A minibinder against a glycosyl hydrolase family 31 C-terminal domain-containing protein

Target, a bacterial sequence that may be one domain of the protein: MICSLDFYFPGQGFESVNNQFMLGETILVAPVDKKESSRTVVLPKGKWLADDGKIYKGGKTYNMEVPLNRLPYFVLVK

Starting binder, 69 residues: SKSLEEMLDDKIRELEDSGETRVAAKLRAQAPNMRRVARGLEKSGFSKKEQRRIFEPLLELQVAFLRNN

Here is the predicted structure of the unmutated complex.
Amino acid sequence: MICSLDFYFPGQGFESVNNQFMLGETILVAPVDKKESSRTVVLPKGKWLADDGKIYKGGKTYNMEVPLNRLPYFVLVK
Amino acid sequence: SKSLEEMLDDKIRELEDSGETRVAAKLRAQAPNMRRVARGLEKSGFSKKEQRRIFEPLLELQVAFLRNN
């Protein structure tokens, strides 16, 4: 099931975040949304295992390189 | 039971066997990153059942992306 960030993280200022979505309650997906090599990614609070195998601290906004052949995703981990 | 890396390898073989050789090659190119994700899940404190429940949709998401790009 694909949902907005605000669906799973309500009332945290994500109401206007339209370029990333949740696959279930654990997986955040941020596909390329413009013909630019980078995009911003909003990660809710928590610990996130990304598609590059790295751990990212949530509660932040990141600027990331997203070439056309990359689908960025982040798994909320324990 | 099947490890997460075995799930990845099996998916690549499945795509090759079905004739989706272009998608299989693209998934093989992503395999180093997907193995890192699998290892990260294994270290995350999830049970093996939970690891598979998370990894399976990630793998399907990656395949769907590669089919369309």
């Amino acid at each position: 099931m694909i949902c907005s960030l605000d669906f799973y993280f309500p009332g945290q200022g994500f109401e206007s975040v339209n370029n990333q979505f949740m696959l279930g309650e654990t997986i955040l997906v941020a596909p390329v949304d413009k013909k630019e090599s980078s995009r911003t990614v909003v990660l809710p609070k928590g610990k996130w295992l990304a598609d590059d195998g790295k751990i990212y601290k949530g509660g932040k906004t990141y600027n990331m390189e997203v070439p056309l052949n990359r689908l960025p995703y982040f798994v909320l981990v324990k | 039971s099947k490890s997460l890396e075995e799930m990845l390898d099996d998916k690549i073989r499945e795509l090759e066997d079905s004739g989706e050789t272009r998608v299989a090659a693209k998934l093989r190119a992503q395999a180093p990153n997907m193995r890192r994700v699998a290892r990260g899940l294994e270290k995350s404190g999830f049970s093996k059942k939970e690891q598979r429940r998370i990894f399976e949709p990630l793998l399907e998401l990656q395949v769907a992306f590669l089919r369309n790009n």

The site combined target strand residues, including I27, V29, L49, Y73, V75 and V77, with loops around D51 and L71. From the binder's second helix, V37 rested on target D51 and Y73, L41 on L49, and S44 on V77. Binder F46, in the following loop, met V77 and K78. From the third helix, E50 paired with target K78, while I54, L58, L61 and F65 formed a hydrophobic stripe running from target V75 to the N69–L71 loop.

All structures and outcomes here were computed, and nothing was measured in a lab. Each variant was made from, and compared with, the best design so far, called the reference. Swaps always refer to binder residues.

1. M34->F with P57->L was predicted to diminish binding sharply. In the reference, M34 on the second helix grazed target Y73, and P57 on the third grazed target L23 and I27. The variant could not be placed with confidence, leaving no new contacts to read. Both swaps added bulk at the margin of the interface, which may have left too little room.

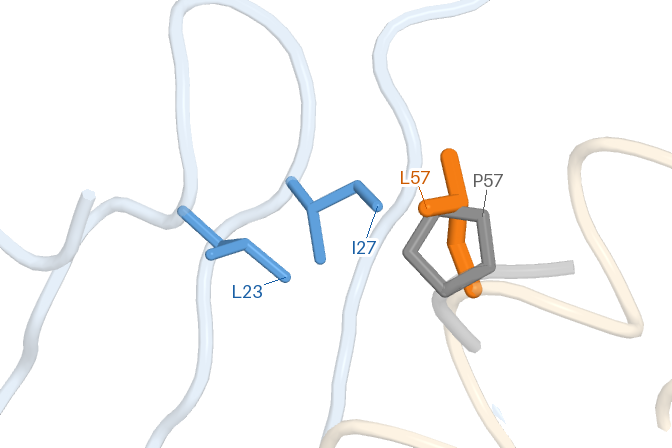
P57->L beside target L23 and I27, with the old side chain gray, the new one orange and target residues blue. Each close-up shows one of several predicted models, with close polar atoms joined by dashes; a bond that most other predictions lack is treated as absent in the text.

2. With E50->Q and L66->F, both on the third helix, the modelled interaction got stronger. Neutral Q50 gave up the salt bridge to target K78 and had no steady partner, and binder F46 also lost K78. The larger F66 just reached target N69, whereas L66 had made no lasting contact. These changes did not readily explain the gain, but the salt bridge was evidently dispensable. Both swaps entered the reference.

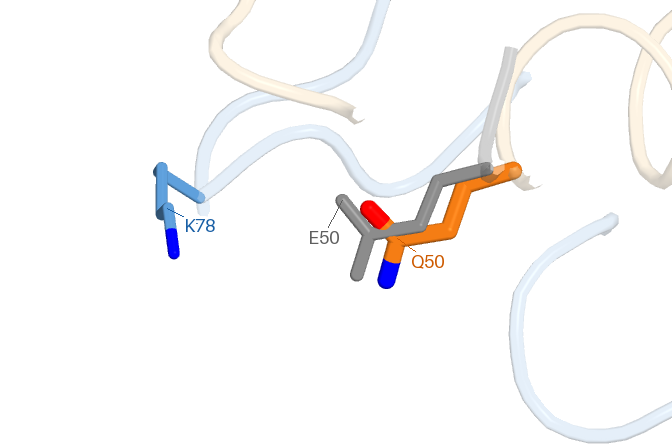
E50->Q and target K78.

3. R36->K plus P57->L made the binder much less likely to bind, by the model. R36, on the second helix, had lain against target G53; lysine kept the charge but only brushed D52 and G53. L57 settled against target L23 and I27 more fully than proline had, while binder L61 lost target V29. Leucine may have gained its contacts at a neighbor's expense, though the lysine could also have been responsible.

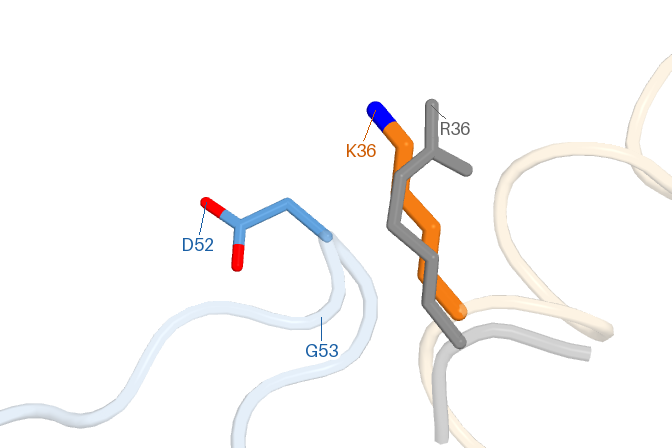
R36->K near target D52 and G53.

4. For R36->N and V37->A, predicted binding fell steeply. These second-helix neighbors had covered target G53 and D51, respectively, and no reliable pose emerged once they were replaced. Both new side chains were shorter, so the helix may have lost too much of the surface it presented to this part of the target.

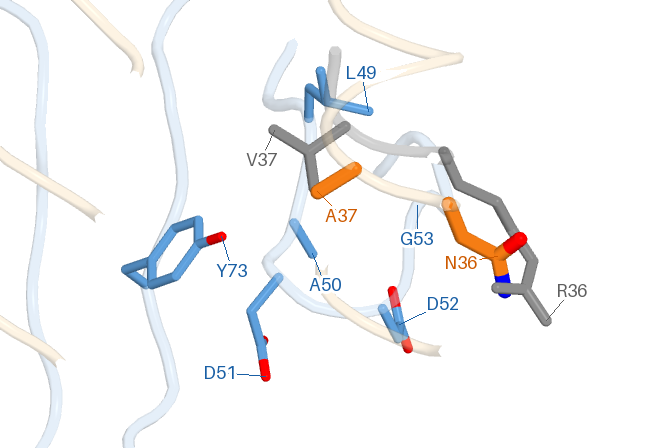
V37->A and R36->N, with target L49 through G53 and Y73.

5. The modelled interaction became far weaker with V37->W and G40->V. V37 had sat against target D51, and G40, one turn along the helix, had lightly touched target L49. The model found no dependable arrangement for the variant. Glycine lets a helix approach a surface closely, so adding a branched side chain there, along with a large indole at 37, plausibly held the two proteins apart.

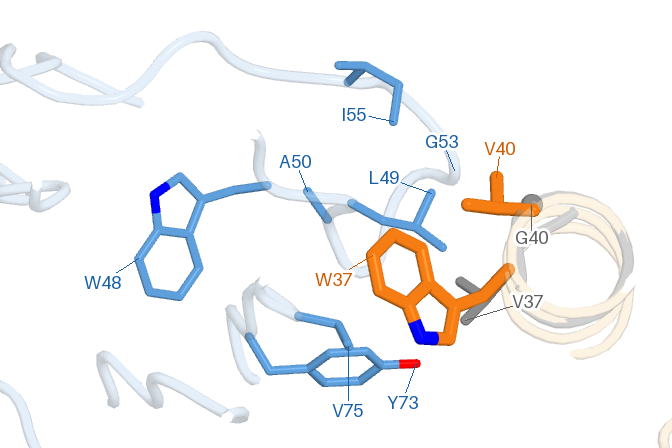
V37->W and G40->V laid onto the reference pose, with target residues including L49, A50, G53 and Y73.

6. Combining M34->W with F65->T was predicted to diminish binding greatly. M34 had only skimmed target Y73, but F65, late in the third helix, had spread across target N69, R70 and L71. The variant's position was uncertain. Small, polar threonine probably could not replace the ring's coverage of that loop, and tryptophan may have been too large for 34.

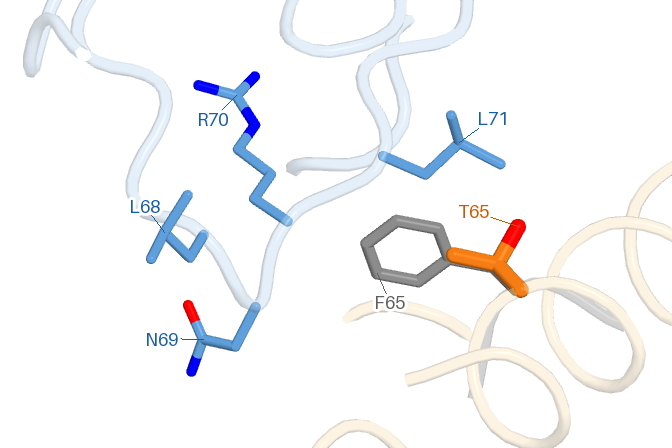
F65->T laid onto the reference pose, beside target L68, N69, R70 and L71.

7. A variant carrying M34->Y and V37->Y was far less likely to bind, by the model. The light touch of M34 on target Y73 and the contact of V37 with target D51 gave way to no trustworthy pose. Two rings a helical turn apart may have overfilled this space. Phenylalanine, tryptophan and tyrosine at 34 had now each accompanied a large predicted loss, always alongside another swap.

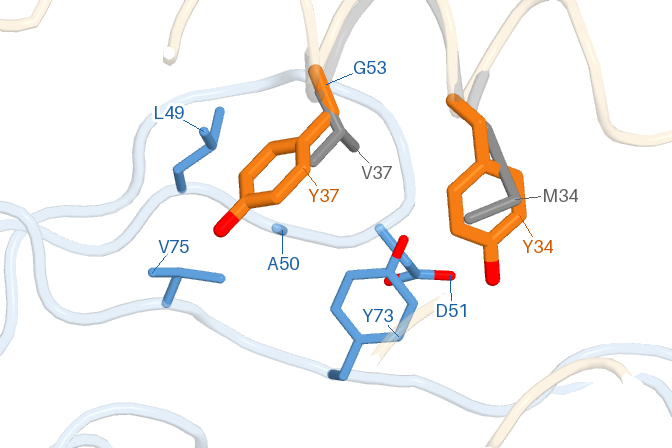
V37->Y and M34->Y laid onto the reference pose, near target L49, D51, Y73 and V75.

8. Q30->M together with L58->V weakened the modelled interaction. On the second helix, a faint contact between Q30 and target D51 became a faint one between M30 and target N69. In the middle of the third helix, L58 had spanned target I27, Y73 and V75, whereas V58 lost V75. Binder N33 also came away from target D52. Valine was probably too short to cover the whole hydrophobic patch.

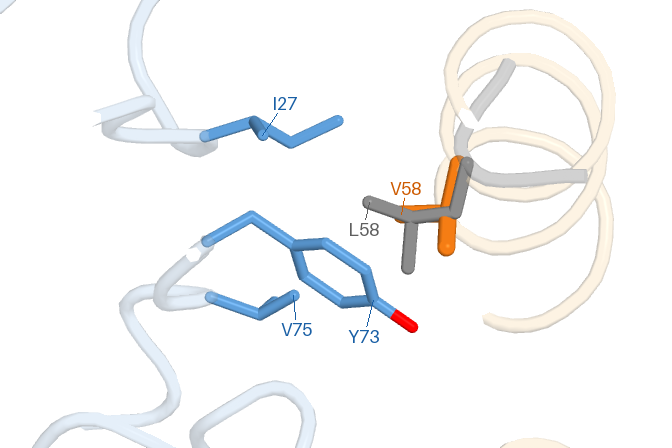
L58->V against target I27, Y73 and V75.

9. Predicted binding dropped heavily with S44->R and Q62->M. S44, late in the second helix, had rested on target V77, while Q62 on the third had glanced off target L71 and Y73. No convincing complex was obtained. A long, charged arginine may have suited the nonpolar V77 poorly, but its effect could not be separated from that of the methionine.

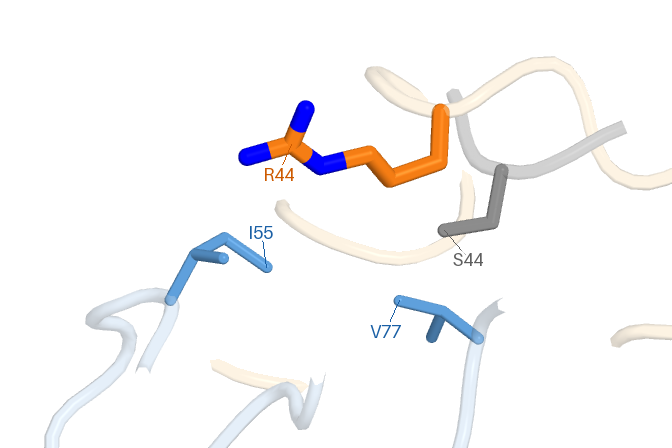
S44->R near target I55 and V77.

10. With F46->H and L58->Y, the binder was much less likely to bind, by the model. Loop residue F46 had leaned on target V77, and L58 on target I27, Y73 and V75; the variant had no well-defined placement. Tyrosine brought a rigid ring and a hydroxyl to a nonpolar patch, a plausible mismatch, although the more polar histidine may have contributed.

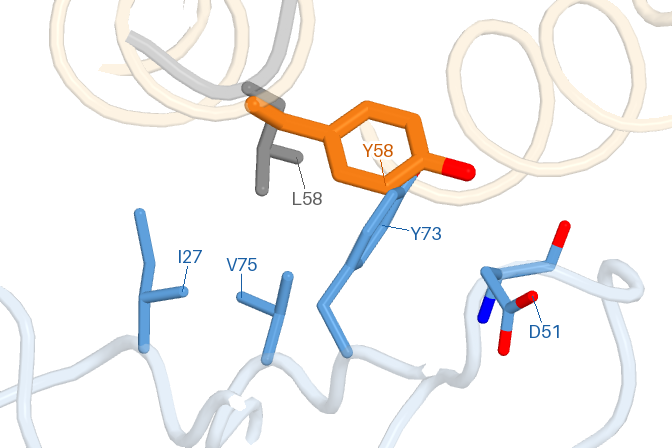
L58->Y laid onto the reference pose, with target I27, D51, Y73 and V75.

11. K2->P with F46->K was predicted to boost binding. Position 2, in the binder's N-terminal loop, made no steady target contact either before or after. K46 lay against target V77 as phenylalanine had, presumably using its hydrocarbon stem, so an aromatic ring was not required there. The unchanged partners left the gain unexplained. The reference took on both swaps.

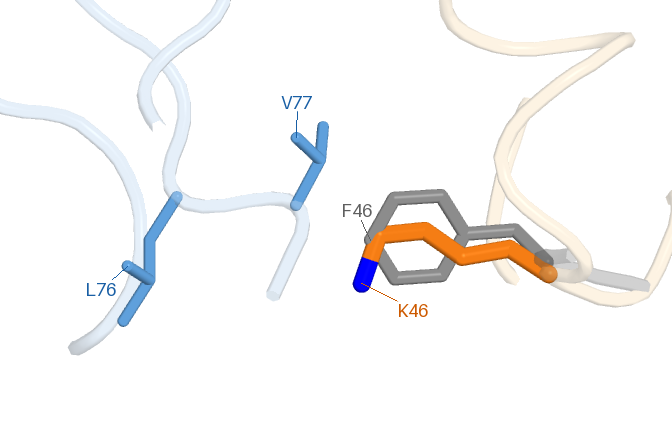
F46->K beside target L76 and V77.

12. The modelled interaction got much weaker after L61->W and F65->V, both on the third helix. W61 kept leucine's partners, target V29 and L71, and added L23 and Y73. V65 held only L71, giving up N69 and R70. Elsewhere, binder N33 gained target D51 and F66 gained L71, but L58 lost V75. The new contacts did not compensate, perhaps because the indole displaced the helix while valine uncovered the loop.

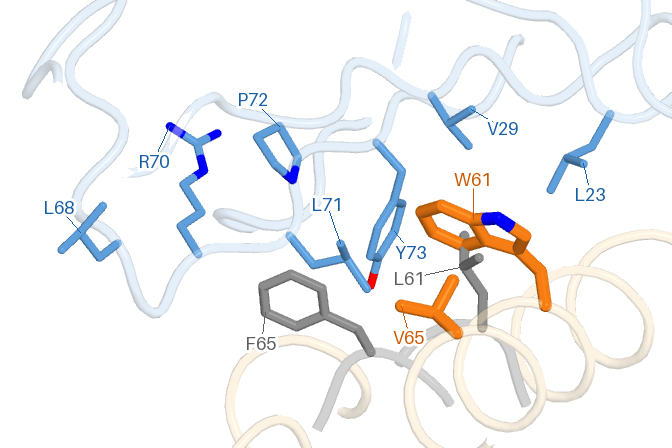
L61->W and F65->V among target residues including L23, V29, R70, L71 and Y73.

13. I54->V and L58->M, a turn apart on the third helix, were predicted to diminish binding strongly. V54 retained target V75 and added I27, but M58 kept only Y73, losing I27 and V75. Binder K46 gained a hydrogen bond to the backbone of target L76. Both swaps were chemically conservative, suggesting that this patch depended on side-chain shape as well as hydrophobicity.

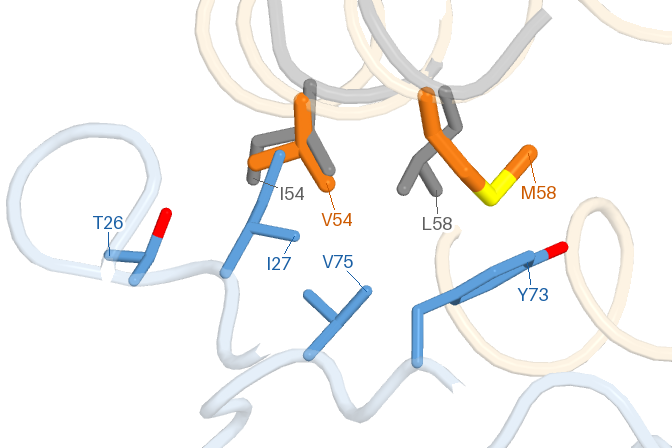
L58->M and I54->V with target T26, I27, Y73 and V75.

14. By the model, L58->R plus L61->V left the binder far less likely to bind. The two leucines had together covered target I27, V29, L71, Y73 and V75, and without them no credible pose was found. Burying a charge on that hydrophobic surface would probably be costly, and valine offered less reach at 61.

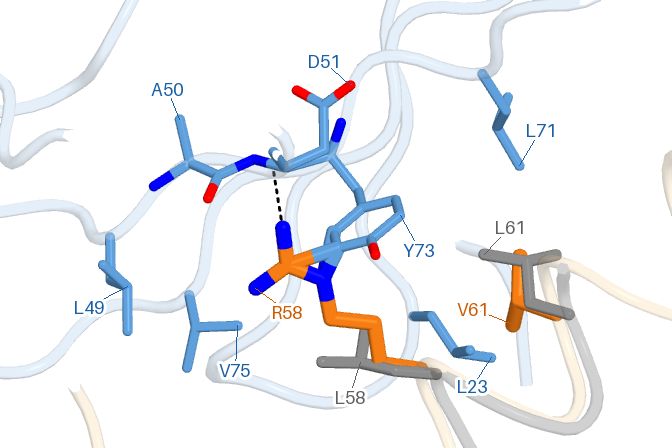
L58->R and L61->V, with target residues including L23, D51, L71, Y73 and V75.

15. V37->L and I54->L produced a large fall in predicted binding. V37 on the second helix had touched both target D51 and Y73 in this reference, while L37 touched only Y73. L54 on the third stayed on target V75, and binder Q30 gained a hydrogen bond to the backbone of target D51. Such modest changes hardly accounted for the loss, though both swaps removed branching next to the backbone and may have altered the fit.

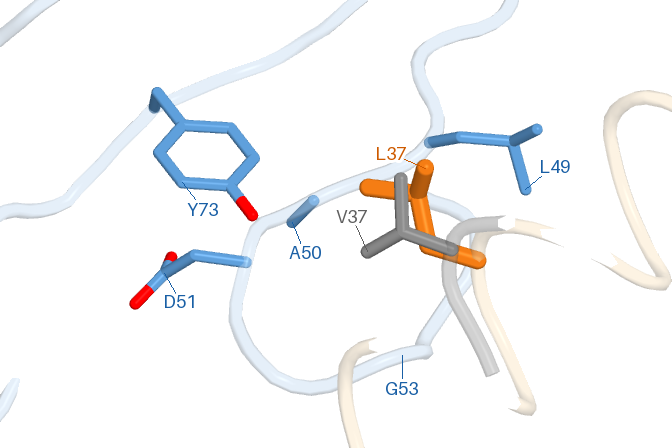
V37->L near target L49, A50, D51, G53 and Y73.

16. Q30->K and P57->A strengthened the modelled interaction. Q30 had grazed target D51, whereas K30 reached from the second helix to hydrogen-bond with the backbone of target N69. A57 only brushed target I27, losing proline's slight contact with L23. Binder K46 also bonded to the backbone of target L76, and L61 gained Y73. Lysine's amine suits backbone carbonyls, and alanine may have let the third helix settle more regularly; either could have helped. Both were carried forward.

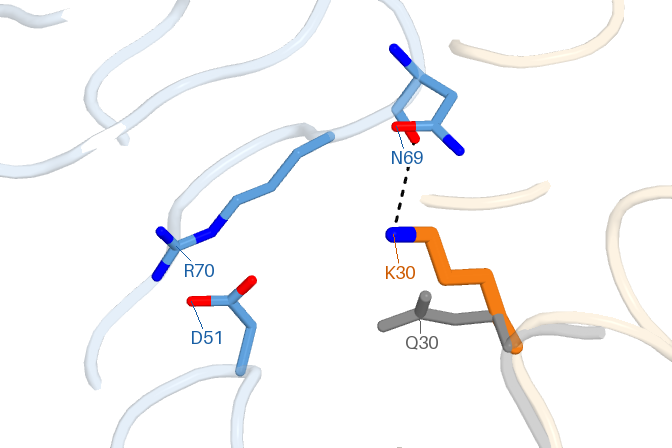
Q30->K with target D51, N69 and R70.

17. The reversions K46->F and F66->L were predicted to diminish binding markedly. In the loop, F46 still met target V77, but its ring could not supply lysine's hydrogen bond to the L76 backbone. Near the end of the third helix, L66 lost the light touch on target N69. The result suggested that at least one of K46 and F66 mattered, without showing which.

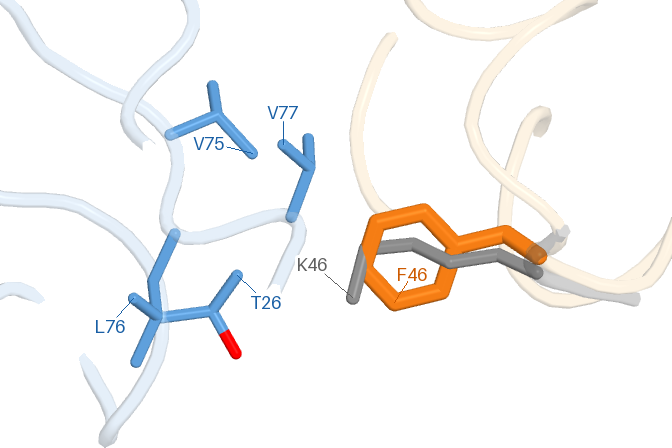
K46->F beside target T26, V75, L76 and V77.

18. With A57->Y and L61->W, the modelled interaction became far weaker. Y57 pressed on target I27, which alanine had scarcely reached. W61 kept target L71 and picked up I2 and L23, but abandoned V29 and Y73. Two large rings on adjacent turns of the third helix seemed to trade central contacts for peripheral ones.

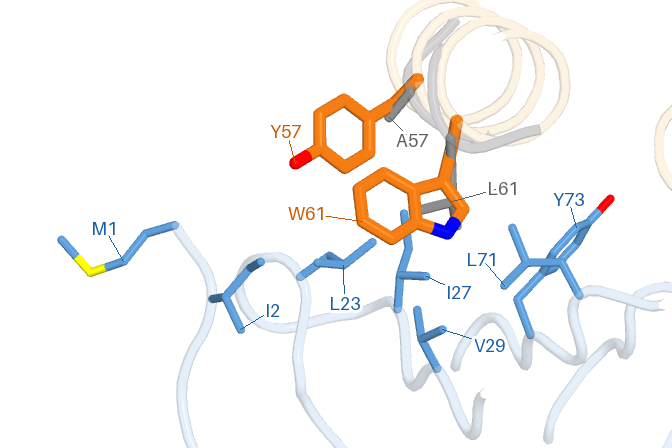
L61->W and A57->Y among target residues including I2, L23, I27, V29, L71 and Y73.

The best design was variant 16, which carried K2->P, Q30->K, F46->K, E50->Q, P57->A and L66->F. It had a confidently modelled interface and was predicted to bind far better than the start.

Final binder: SPSLEEMLDDKIRELEDSGETRVAAKLRAKAPNMRRVARGLEKSGKSKKQQRRIFEALLELQVAFFRNN

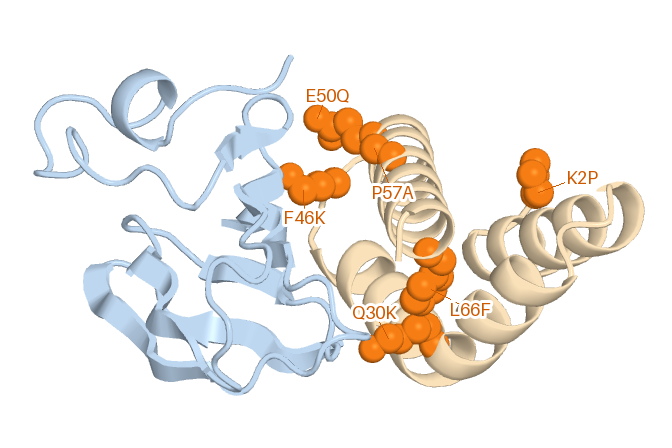
The final complex, with the target pale blue, the binder pale orange and side chains that differ from the start as orange spheres.

Because swaps came in pairs, the preferences at single positions remain inferences. The predictions favor a closely fitted hydrophobic stripe on the binder's third helix: I54 on target V75, L58 across I27, Y73 and V75, L61 on V29, L71 and Y73, and an aromatic F65 over N69–L71. On the second helix they favor compact V37 against target D51 and Y73, with L41 on L49 and small S44 on V77. At the edges, they favor lysines at binder 30 and 46 that can reach the backbone of target N69 and L76, together with a small residue at 57 and phenylalanine at 66. A salt bridge to target K78 appears unnecessary.

The predictions argue against rings at binder 34 and 37, bulky side chains at 57, tryptophan at 61 and small replacements for F65. Every variant that replaced V37, L58 or L61 fared worse, even when the new residue was chemically similar, and extra contacts did not rescue variants that disturbed this central fit.